# Designing a nanobody against GAR1

The target is H/ACA ribonucleoprotein complex subunit GAR1 from *Methanohalophilus*.

Target sequence: MKRLGTVSSIDGQGKLVIRAAEGLTSGSLKDLPRIGSVVMDQKVKRIGKVSSVIGPVSSPYVVVKVAKSVSFSELKACVNQKLYVK

Starting nanobody, numbered sequentially along the chain: QVQLQESGGGLVQAGGSLRLSCAASGNTFSSYDFGWYRQAPGKERELVASINTNGSTTYADSVKGRFTISRDNAKNTVYLQMNSLKPEDTAVYYCAAVKPGPLPNSVFLFSADAYWGQGTQVTVSS

Predicted structure:
């Protein structure tokens, strides 16, 4: 389980916006998370899937489409929390 | 909805140049971010260059200094100027469009929600 980054906000579509962890900030496009990667919290609960990656490449943000099983209260609790990819 | 059609591909000798065009139709062109991607046989599709609505750009390291992405809102067209071509640049080149993300002034790198063209073949002979 690899650290994806810290949730910075929830966008207007209810997706999580994640500031990528420094391990993902090599400046190479090949190191970026793949679209469709499963995203989990520290308890290995599925939160959603990567839906887009936005730049800059040296400091990327990851957008996560949240799984239907995640309630709005759980979604809000993710803000400022660390998330992970398989 | 936006529809995309790439053109300008072809066969070119190493060291040569090509300009790809991506014509967009349908919705308002100026409200989309655009990117050029490429896929060689047996390889995954990779980002080549992207440009946002404000004109900010990002390039893959392998093409920096050789390729230039641009957009012409009056013609609803995105361009990829490719100079100093190498055999390694041989691929199908795809244009993609996506609504801007939640961060101002960012450029998209990858998106599940992109609209894609059908692609144009670029072949660089040695």
């Amino acid at each position: 389980m690899k650290r994806l980054g810290t949730v910075s906000s929830i966008d207007g579509q209810g997706k999580l916006v994640i500031r990528a962890a420094e391990g993902l900030t090599s400046g190479s496009l090949k190191d970026l998370p793949r679209i469709g990667s499963v995203v989990m919290d520290q308890k290995v609960k599925r939160i959603g899937k990567v839906s887009s990656v936005i730049g800059p490449v040296s400091s990327p943000y990851v957008v996560v489409k949240v799984a239907k099983s995640v309630s709005f209260s759980e979604l809000k609790a993710c803000v400022n929390q660390k998330l992970y990819v398989k | 909805q936006v529809q995309l059609q790439e053109s300008g591909g072809g066969l070119v000798q190493a060291g040569g140049s090509l300009r790809l065009s991506c014509a967009a139709s349908g919705n308002t062109f100026s409200s989309y971010d655009f990117g050029w991607y490429r896929q060689a046989p047996g390889k995954e599709r990779e980002l080549v260059a992207s440009i946002n609505t404000n004109g900010s750009t990002t390039y893959a390291d392998s093409v920096k200094g050789r390729f230039t992405i641009s957009r012409d809102n009056a013609k609803n067209t995105v361009y990829l100027q490719m100079n100093s071509l190498k055999p390694e640049d041989t691929a199908v080149y795809y244009c993609a469009a996506v609504k801007p993300g939640p961060l101002p002034n960012s450029v998209f790198l990858f998106s599940a929600d992109a609209y894609w063209g059908q692609g144009t073949q670029v072949t660089v002979s040695s």

All structures and binding effects here are computed, and none has been tested experimentally.

## CDR3 along the target strand

What does Ala112His do to a CDR3 residue that rests against GAR1's Ser51 and shares a backbone hydrogen bond with it? The design ranks worse than the start and has no reliable modeled pose. A histidine ring may be hard to fit where the backbones run so close.

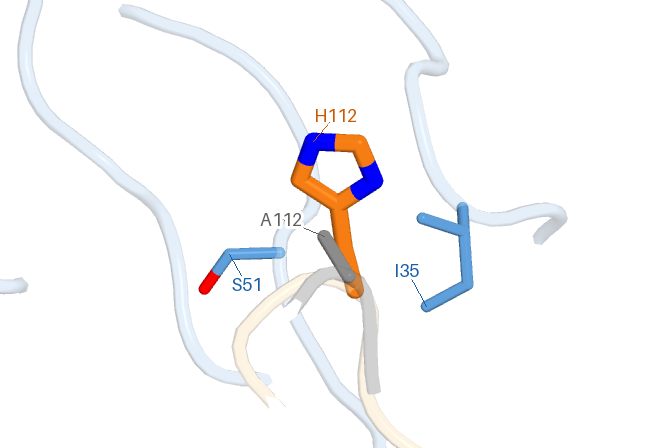
Ala112His near target Ile35 and Ser51, with the old side chain gray, the new one orange and target residues blue. In every panel, a dashed line is a polar contact in that particular model; some don't hold up in repeat predictions, and the text doesn't count them.

How about Gly101Glu/Leu103Ile/Leu109Ile/Phe110Ala? Gly101 has no steady contact, and Leu103 touches target Ile54 and Tyr61. Leu109 covers target Leu29, Val53, Ile54, Gly55 and Val57, while Phe110 covers Leu32, Ile35 and Val53.

Predicted binding is stronger, making this the current lead. Glu101 packs on target Ile54 and Val63, despite the like charge of nearby Asp11, as binder Pro102 loses most of its packing. Ile103 meets target Val17 and Tyr61, Ile109 trades Val57 for Leu32, and Ala110 keeps Ile35. Both 109 and 110 retain backbone bonds to target Val53, and binder Ser111 gains a hydrogen bond to Ser52. The loop may sit better overall, but no single substitution can be credited.

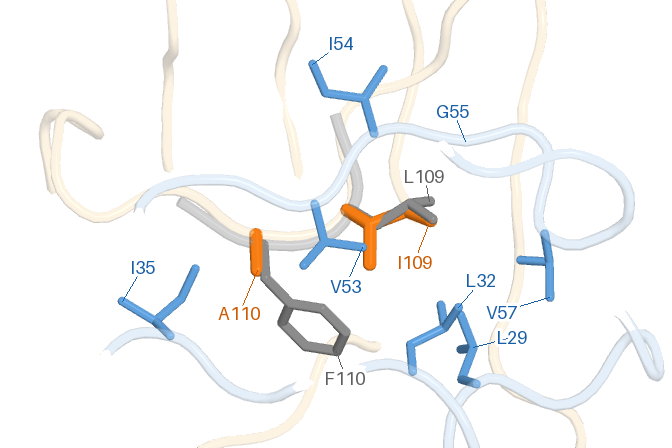
Leu109Ile/Phe110Ala with target Leu29, Leu32, Ile35 and Val53.

What happens with Ile103Leu/Phe108Asn/Ser111Gly? Ile103 lies on target Val17 and Tyr61, Phe108 grazes Val53, and Ser111 bonds to Ser52. The design ranks far worse, with no dependable pose. Glycine removes the bonding hydroxyl and may loosen the loop, though the other substitutions could contribute.

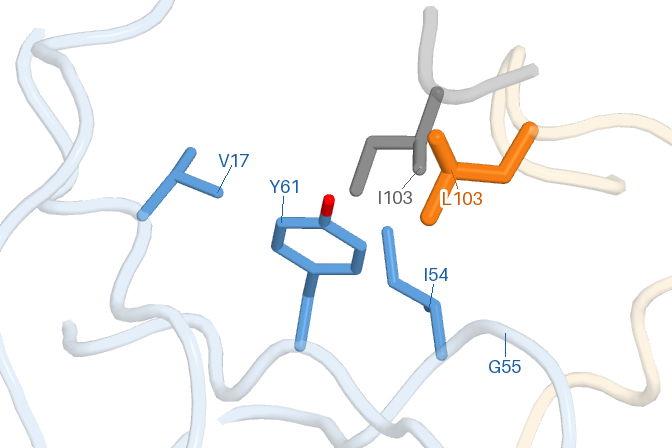
Ile103Leu beside target Val17, Ile54 and Tyr61.

And Ser111Asp alone, replacing the hydroxyl that bonds to target Ser52? Predicted binding is much weaker, and the model cannot place the nanobody with confidence. A charge here may be costly in this particular design, but there are no contacts to confirm it.

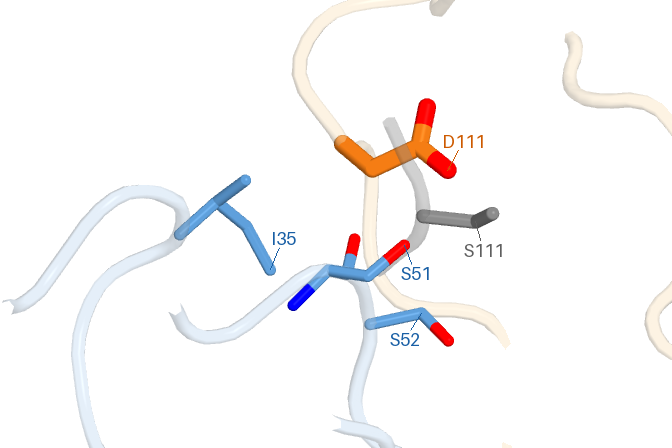
Ser111Asp near target Ile35, Ser51 and Ser52.

## CDR2 and the neighboring CDR3 contacts

Does Thr58Ile matter, given that this CDR2 threonine only brushes target Val57? It outperforms the current lead in silico and replaces it. Ile58 packs on Val57, probably because an all-hydrocarbon side chain suits valine better than one bearing a hydroxyl. Binder Ser111 loses its packing on target Ser52 but keeps the hydrogen bond.

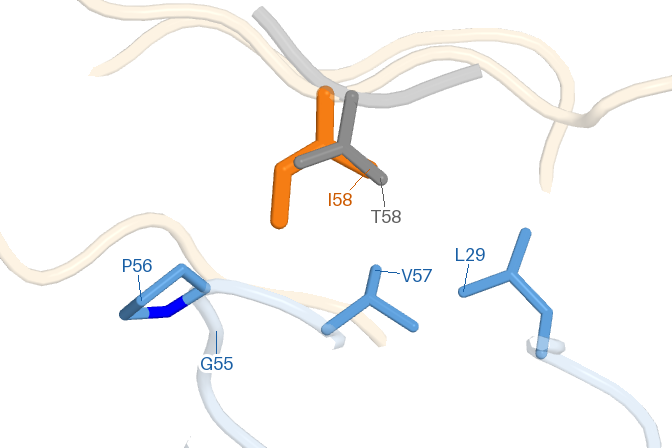
Thr58Ile beside target Gly55, Pro56 and Val57.

What if Ser111Gln puts a longer polar group in place of that bond to target Ser52? This ranks far worse. Gln111 makes only glancing contacts, and binder Asp113 loses its salt bridge to target Lys15. Binder Glu101 leaves Asp11 and bonds to Ser52, suggesting that the longer side chain rearranges the loop.

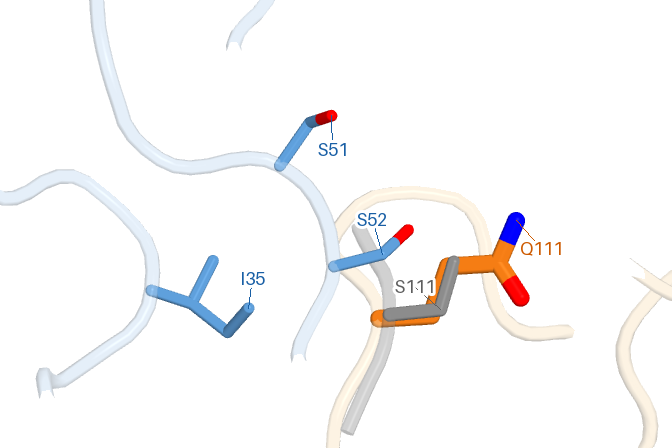
Ser111Gln with target Ile35, Ser51 and Ser52.

How does Ser106Phe/Val107Lys/Ala110Gly/Ser111Gly fare? Ser106 skims target Ile54 and Gly55, and Val107 has a backbone bond to Gly55. Ala110 touches Ile35 and bonds to Val53, while Ser111 bonds to Ser52. The design underperforms badly in silico and yields no trustworthy pose. Adjacent glycines could make the pairing segment too flexible, among other possible causes.

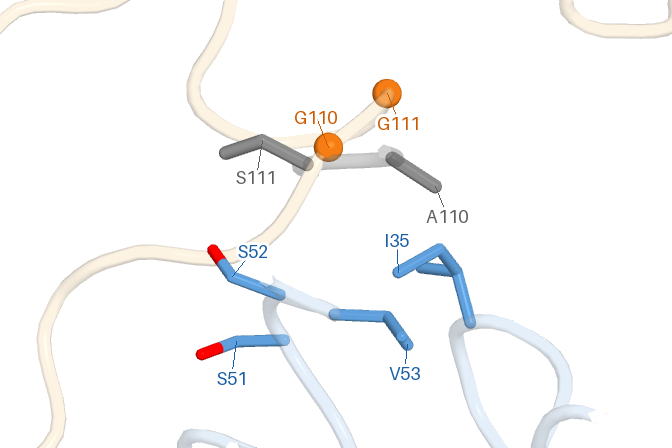
Ala110Gly/Ser111Gly overlaid on the earlier pose, with target Ile35, Ser52 and Val53.

What does Ile103Met make of a position that now packs only on target Tyr61? Predicted binding is weaker. Met103 also reaches target Val17 and Ile54, but binder Glu101 stops packing on Asp11. The flexible methionine may disturb its neighbor, so touching more of the target need not help.

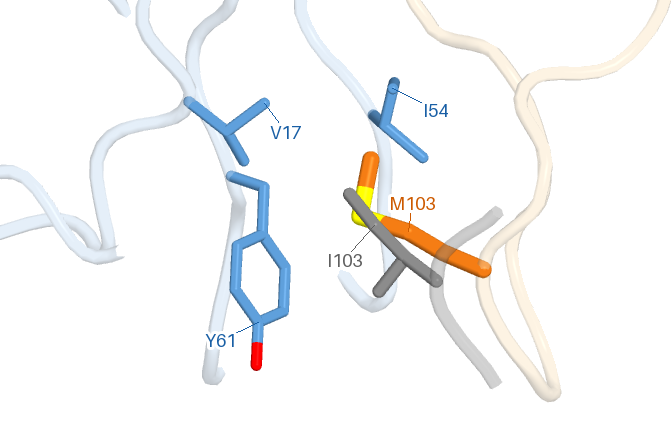
Ile103Met among target Val17, Ile54 and Tyr61.

Where does Ile58Asn/Ser106Arg/Ile109Gly/Ser111Trp land? Ile58 packs on target Val57, Ser106 skims Ile54 and Gly55, and Ser111 bonds to Ser52. Ile109 fills the patch formed by target Leu29, Leu32 and Val53 through Gly55. It ranks far below the current lead, without a credible pose. Stripping hydrophobic packing from both 58 and 109 is a plausible cause, as is the added bulk elsewhere.

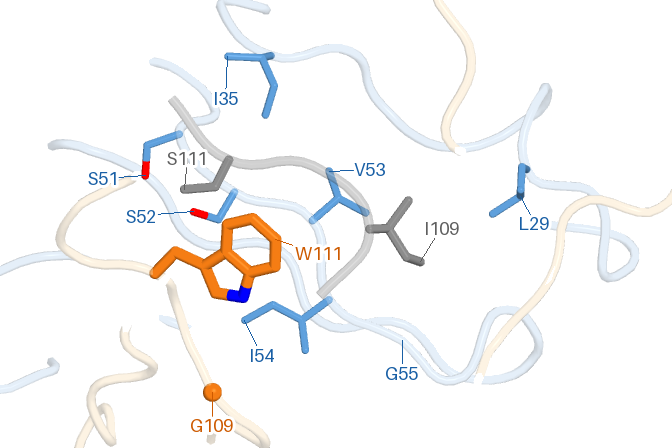
Ile109Gly/Ser111Trp overlaid on the earlier pose, with target Leu29, Ser52, Val53 and Ile54.

What about Ile58Leu/Ile103Phe/Ala110Gln, at residues touching target Val57, Tyr61 and Ile35, respectively? Predicted binding is far weaker. Leu58 and Gln110 keep the same partners, Phe103 swaps target Tyr61 for Val17 and Ile54, and binder Glu101 again loses its packing on Asp11. These modest shifts do not explain so large a drop.

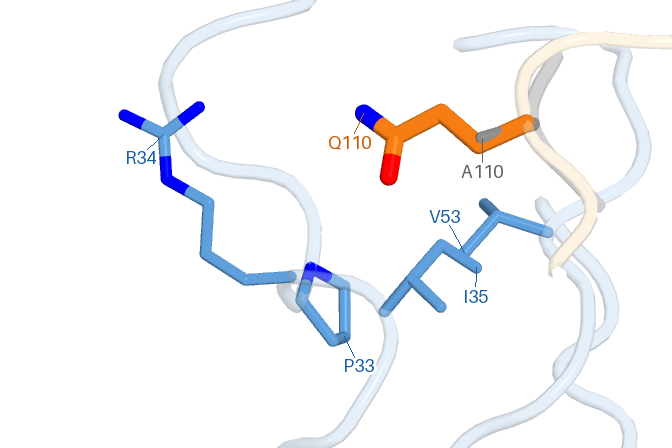
Ala110Gln near target Pro33, Arg34, Ile35 and Val53.

## The CDR3 loop and its flanks

What comes of Phe108Ile, where the ring lies only loosely against target Val53 and Ile54? The design ranks better and becomes the current lead. Ile108 is just as lightly engaged, brushing target Ser52 as well, so contacts offer little explanation. Its β-branched shape may favor the extended backbone that pairs with GAR1's strand.

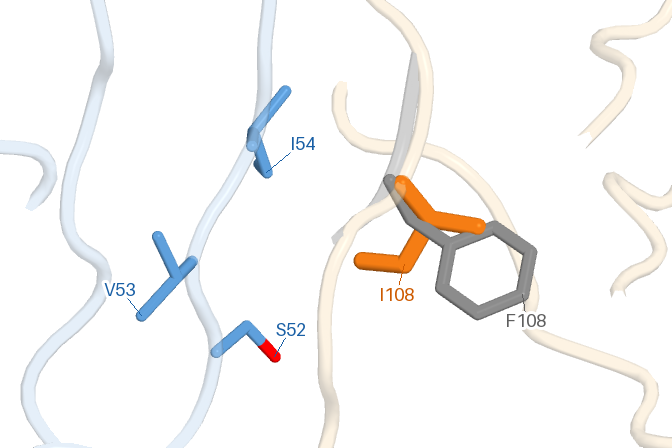
Phe108Ile alongside target Ser52, Val53 and Ile54.

How does the interface respond to Ile109Ala/Ala110Gly/Asp113Glu? Ile109 fills the patch around target Leu29 and Leu32, Ala110 touches Ile35, and Asp113 pairs with Lys15. Predicted binding weakens sharply, and the pose becomes uncertain. Glutamate preserves the charge, so the lost hydrophobic bulk is the likelier cause, though it is not isolated.

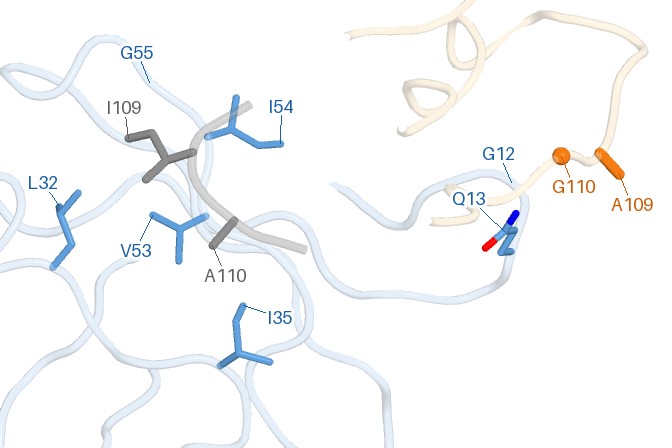
Ile109Ala/Ala110Gly overlaid on the earlier pose, with target Leu32, Ile35, Val53 and Ile54.

What is the effect of Glu101Asn/Ile103Leu/Ser106Ala/Ile108Ser? Glu101 packs on target Asp11, Ile54 and Val63, Ile103 touches Tyr61, and the other two sit lightly along the strand. The design underperforms in silico. Asn101 keeps only target Ile54, Leu103 adds Val17, and binder Ser111 loses its bond to Ser52. Those losses may outweigh any relief from removing a negative charge beside Asp11.

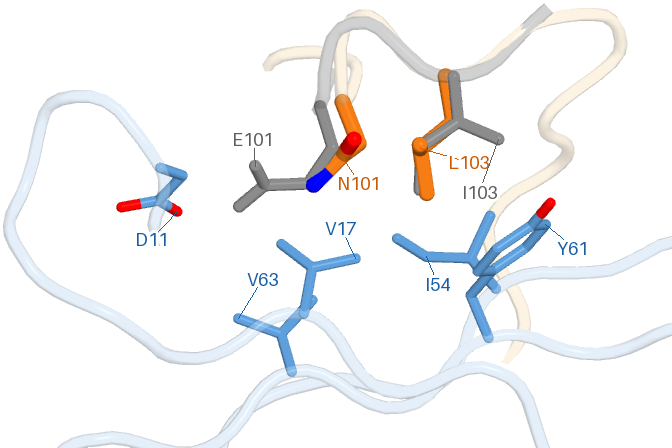
Glu101Asn/Ile103Leu with target Asp11, Val17, Ile54, Tyr61 and Val63.

And Glu101His/Ile103Leu/Ala110Thr/Ala112Ile? Glu101 and Ile103 start from those same contacts, while the alanines rest on target Ile35 and Ser51. This ranks far worse. Yet His101 hydrogen-bonds to target Asp11, Thr110 adds packing on Val53, and Ile112 reaches Ile35. The contacts do not account for the result, although larger residues at 110 and 112 might strain the strand pairing.

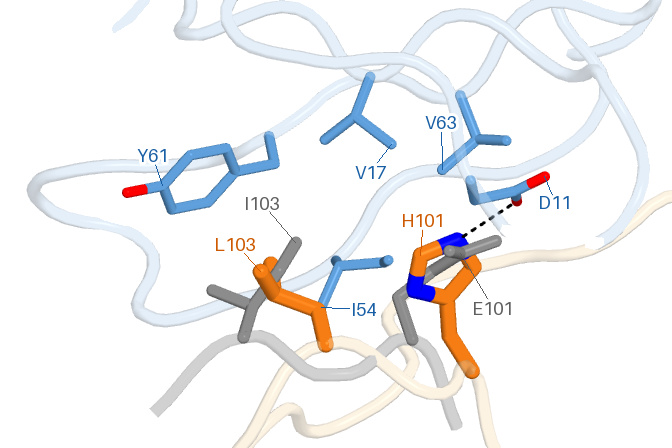
Glu101His/Ile103Leu with target Asp11, Ile54, Tyr61 and Val63.

What follows from Glu101Phe/Ile109Val/Ser111Thr/Asp113Ser? These alter the packing on target Ile54 and Val63, the contact with the Leu29 patch, the Ser52 bond and the Lys15 salt bridge. Predicted binding is much weaker. Phe101 trades target Asp11 for Val17, and Thr111 still bonds to Ser52. Val109 loses Gly55, Ser113 cannot form the salt bridge, and binder Ala112 stops packing on Ser51. These losses probably add up.

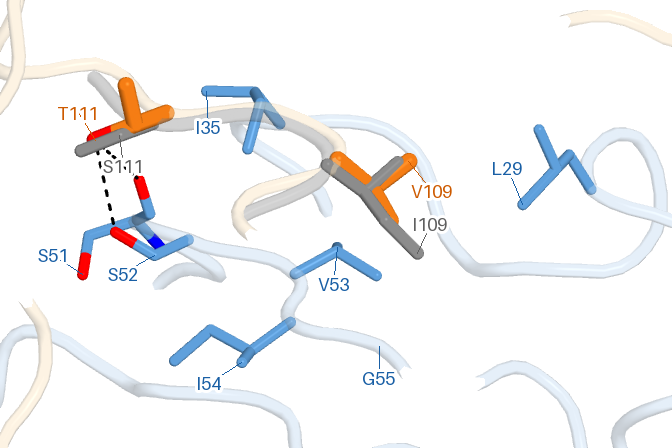
Ile109Val/Ser111Thr with target Leu29, Ser52, Val53 and Gly55.

How does Ile103Met/Ser111Trp/Asp113Tyr compare, replacing the partners of target Tyr61, Ser52 and Lys15? It ranks far worse, and no convincing pose emerges. Methionine already underperformed alone, while the two large rings remove the salt bridge's charge and may crowd the strand.

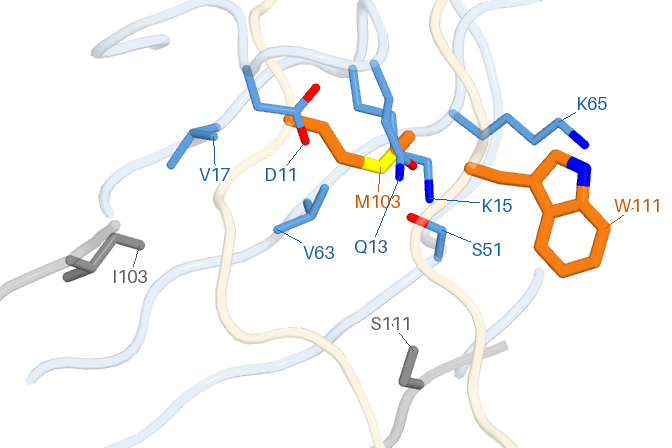
Ser111Trp/Ile103Met overlaid on the earlier pose, with target Lys15, Val17, Ser51 and Val63.

What does Ser111Asp do to the bond with target Ser52 now that the binder carries Ile58 and Ile108? This time predicted binding is about unchanged, and the current lead stays. Asp111 keeps the bond, and binder Ala110 adds one to Ser52 through its backbone. The isoleucines may steady the interface enough to accommodate aspartate, a reminder that a substitution's effect depends on its background.

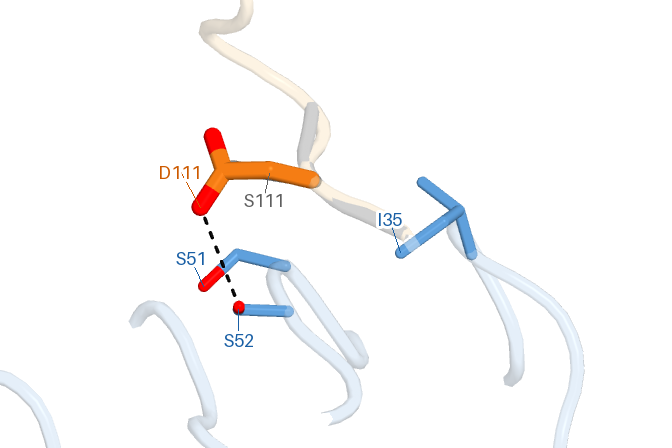
Ser111Asp beside target Ile35, Ser51 and Ser52.

What about Phe34Met/Val98Ala/Ser111Asp? Neither Phe34 in CDR1 nor Val98 at the base of CDR3 steadily touches GAR1, while Ser111 bonds to target Ser52. The design outperforms the current lead in silico and takes over. Met34 and Ala98 stay off the target, and Asp111 only grazes it. However, binder Ile58 gains packing on Gly55, and Ala110's backbone bonds to Ser52. Since Ser111Asp alone made little difference, one or both of the other substitutions probably help, perhaps by adjusting how the loops sit.

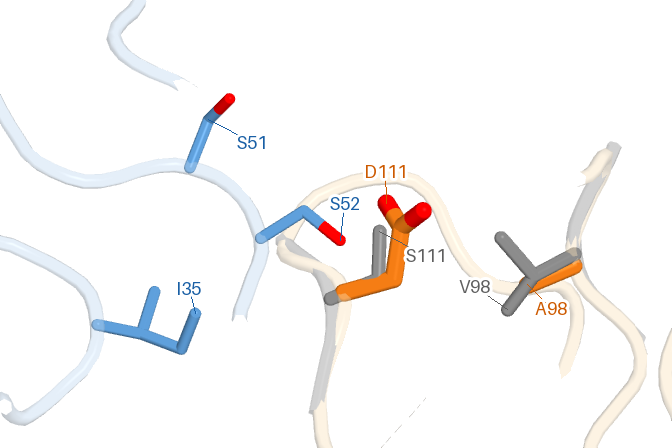
Ser111Asp/Val98Ala, with target Ile35, Ser51 and Ser52.

Does Lys99Leu change anything at a position with no steady target contact? It ranks about the same and is not carried forward. Leu99 also stays clear of GAR1, which likely explains the indifference, although binder Asp111 gains a hydrogen bond to target Ser52.

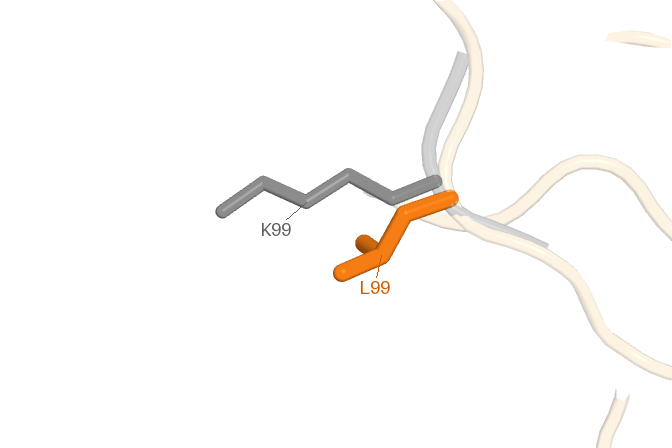
Lys99Leu, with no target residue close enough to draw.

## The whole interface

The best design carries Phe34Met/Thr58Ile/Val98Ala/Gly101Glu/Leu103Ile/Phe108Ile/Leu109Ile/Phe110Ala/Ser111Asp. It ranks far better than the start, and its interface is predicted with confidence.

Final sequence: QVQLQESGGGLVQAGGSLRLSCAASGNTFSSYDMGWYRQAPGKERELVASINTNGSTIYADSVKGRFTISRDNAKNTVYLQMNSLKPEDTAVYYCAAAKPEPIPNSVIIADADAYWGQGTQVTVSS

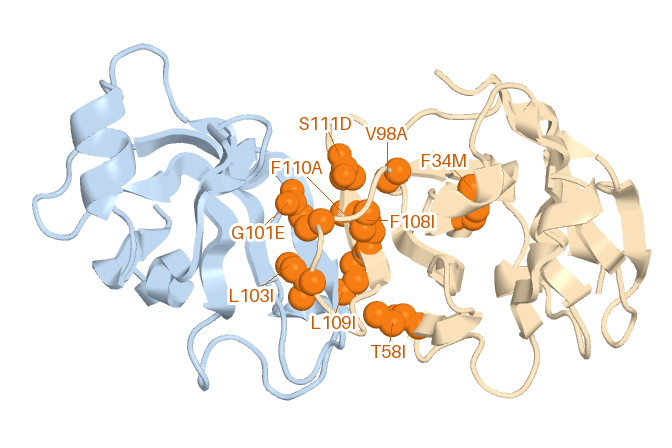
The final complex, with GAR1 pale blue, the nanobody pale orange and side chains that differ from the start as orange spheres.

The predictions favor a CDR3 that pairs with GAR1's strand, with backbone bonds from binder Val107, Ile109, Ala110 and Ala112 to target Gly55, Val53 and Ser51. Along that stretch, they favor isoleucine at 108, a substantial aliphatic residue at 109 to fill the target's Leu29/Leu32 patch, and small alanines at 110 and 112. Position 111 suits serine or, in the later backgrounds, aspartate.

Around the strand, the preferred binder packs Ile58 on target Val57, Ile103 on Tyr61, and Glu101 on Ile54 and Val63. It also retains framework Leu47 against target Leu29, and salt bridges from Glu44 to target Arg34 and from Asp113 to target Lys15.

The models argue against histidine at 112, glutamine at 111 and methionine at 103. Less certainly, since these changes came in groups, they discourage glycines in the pairing segment, shrinking 109, tryptophan at 111 and removing the charge at 113.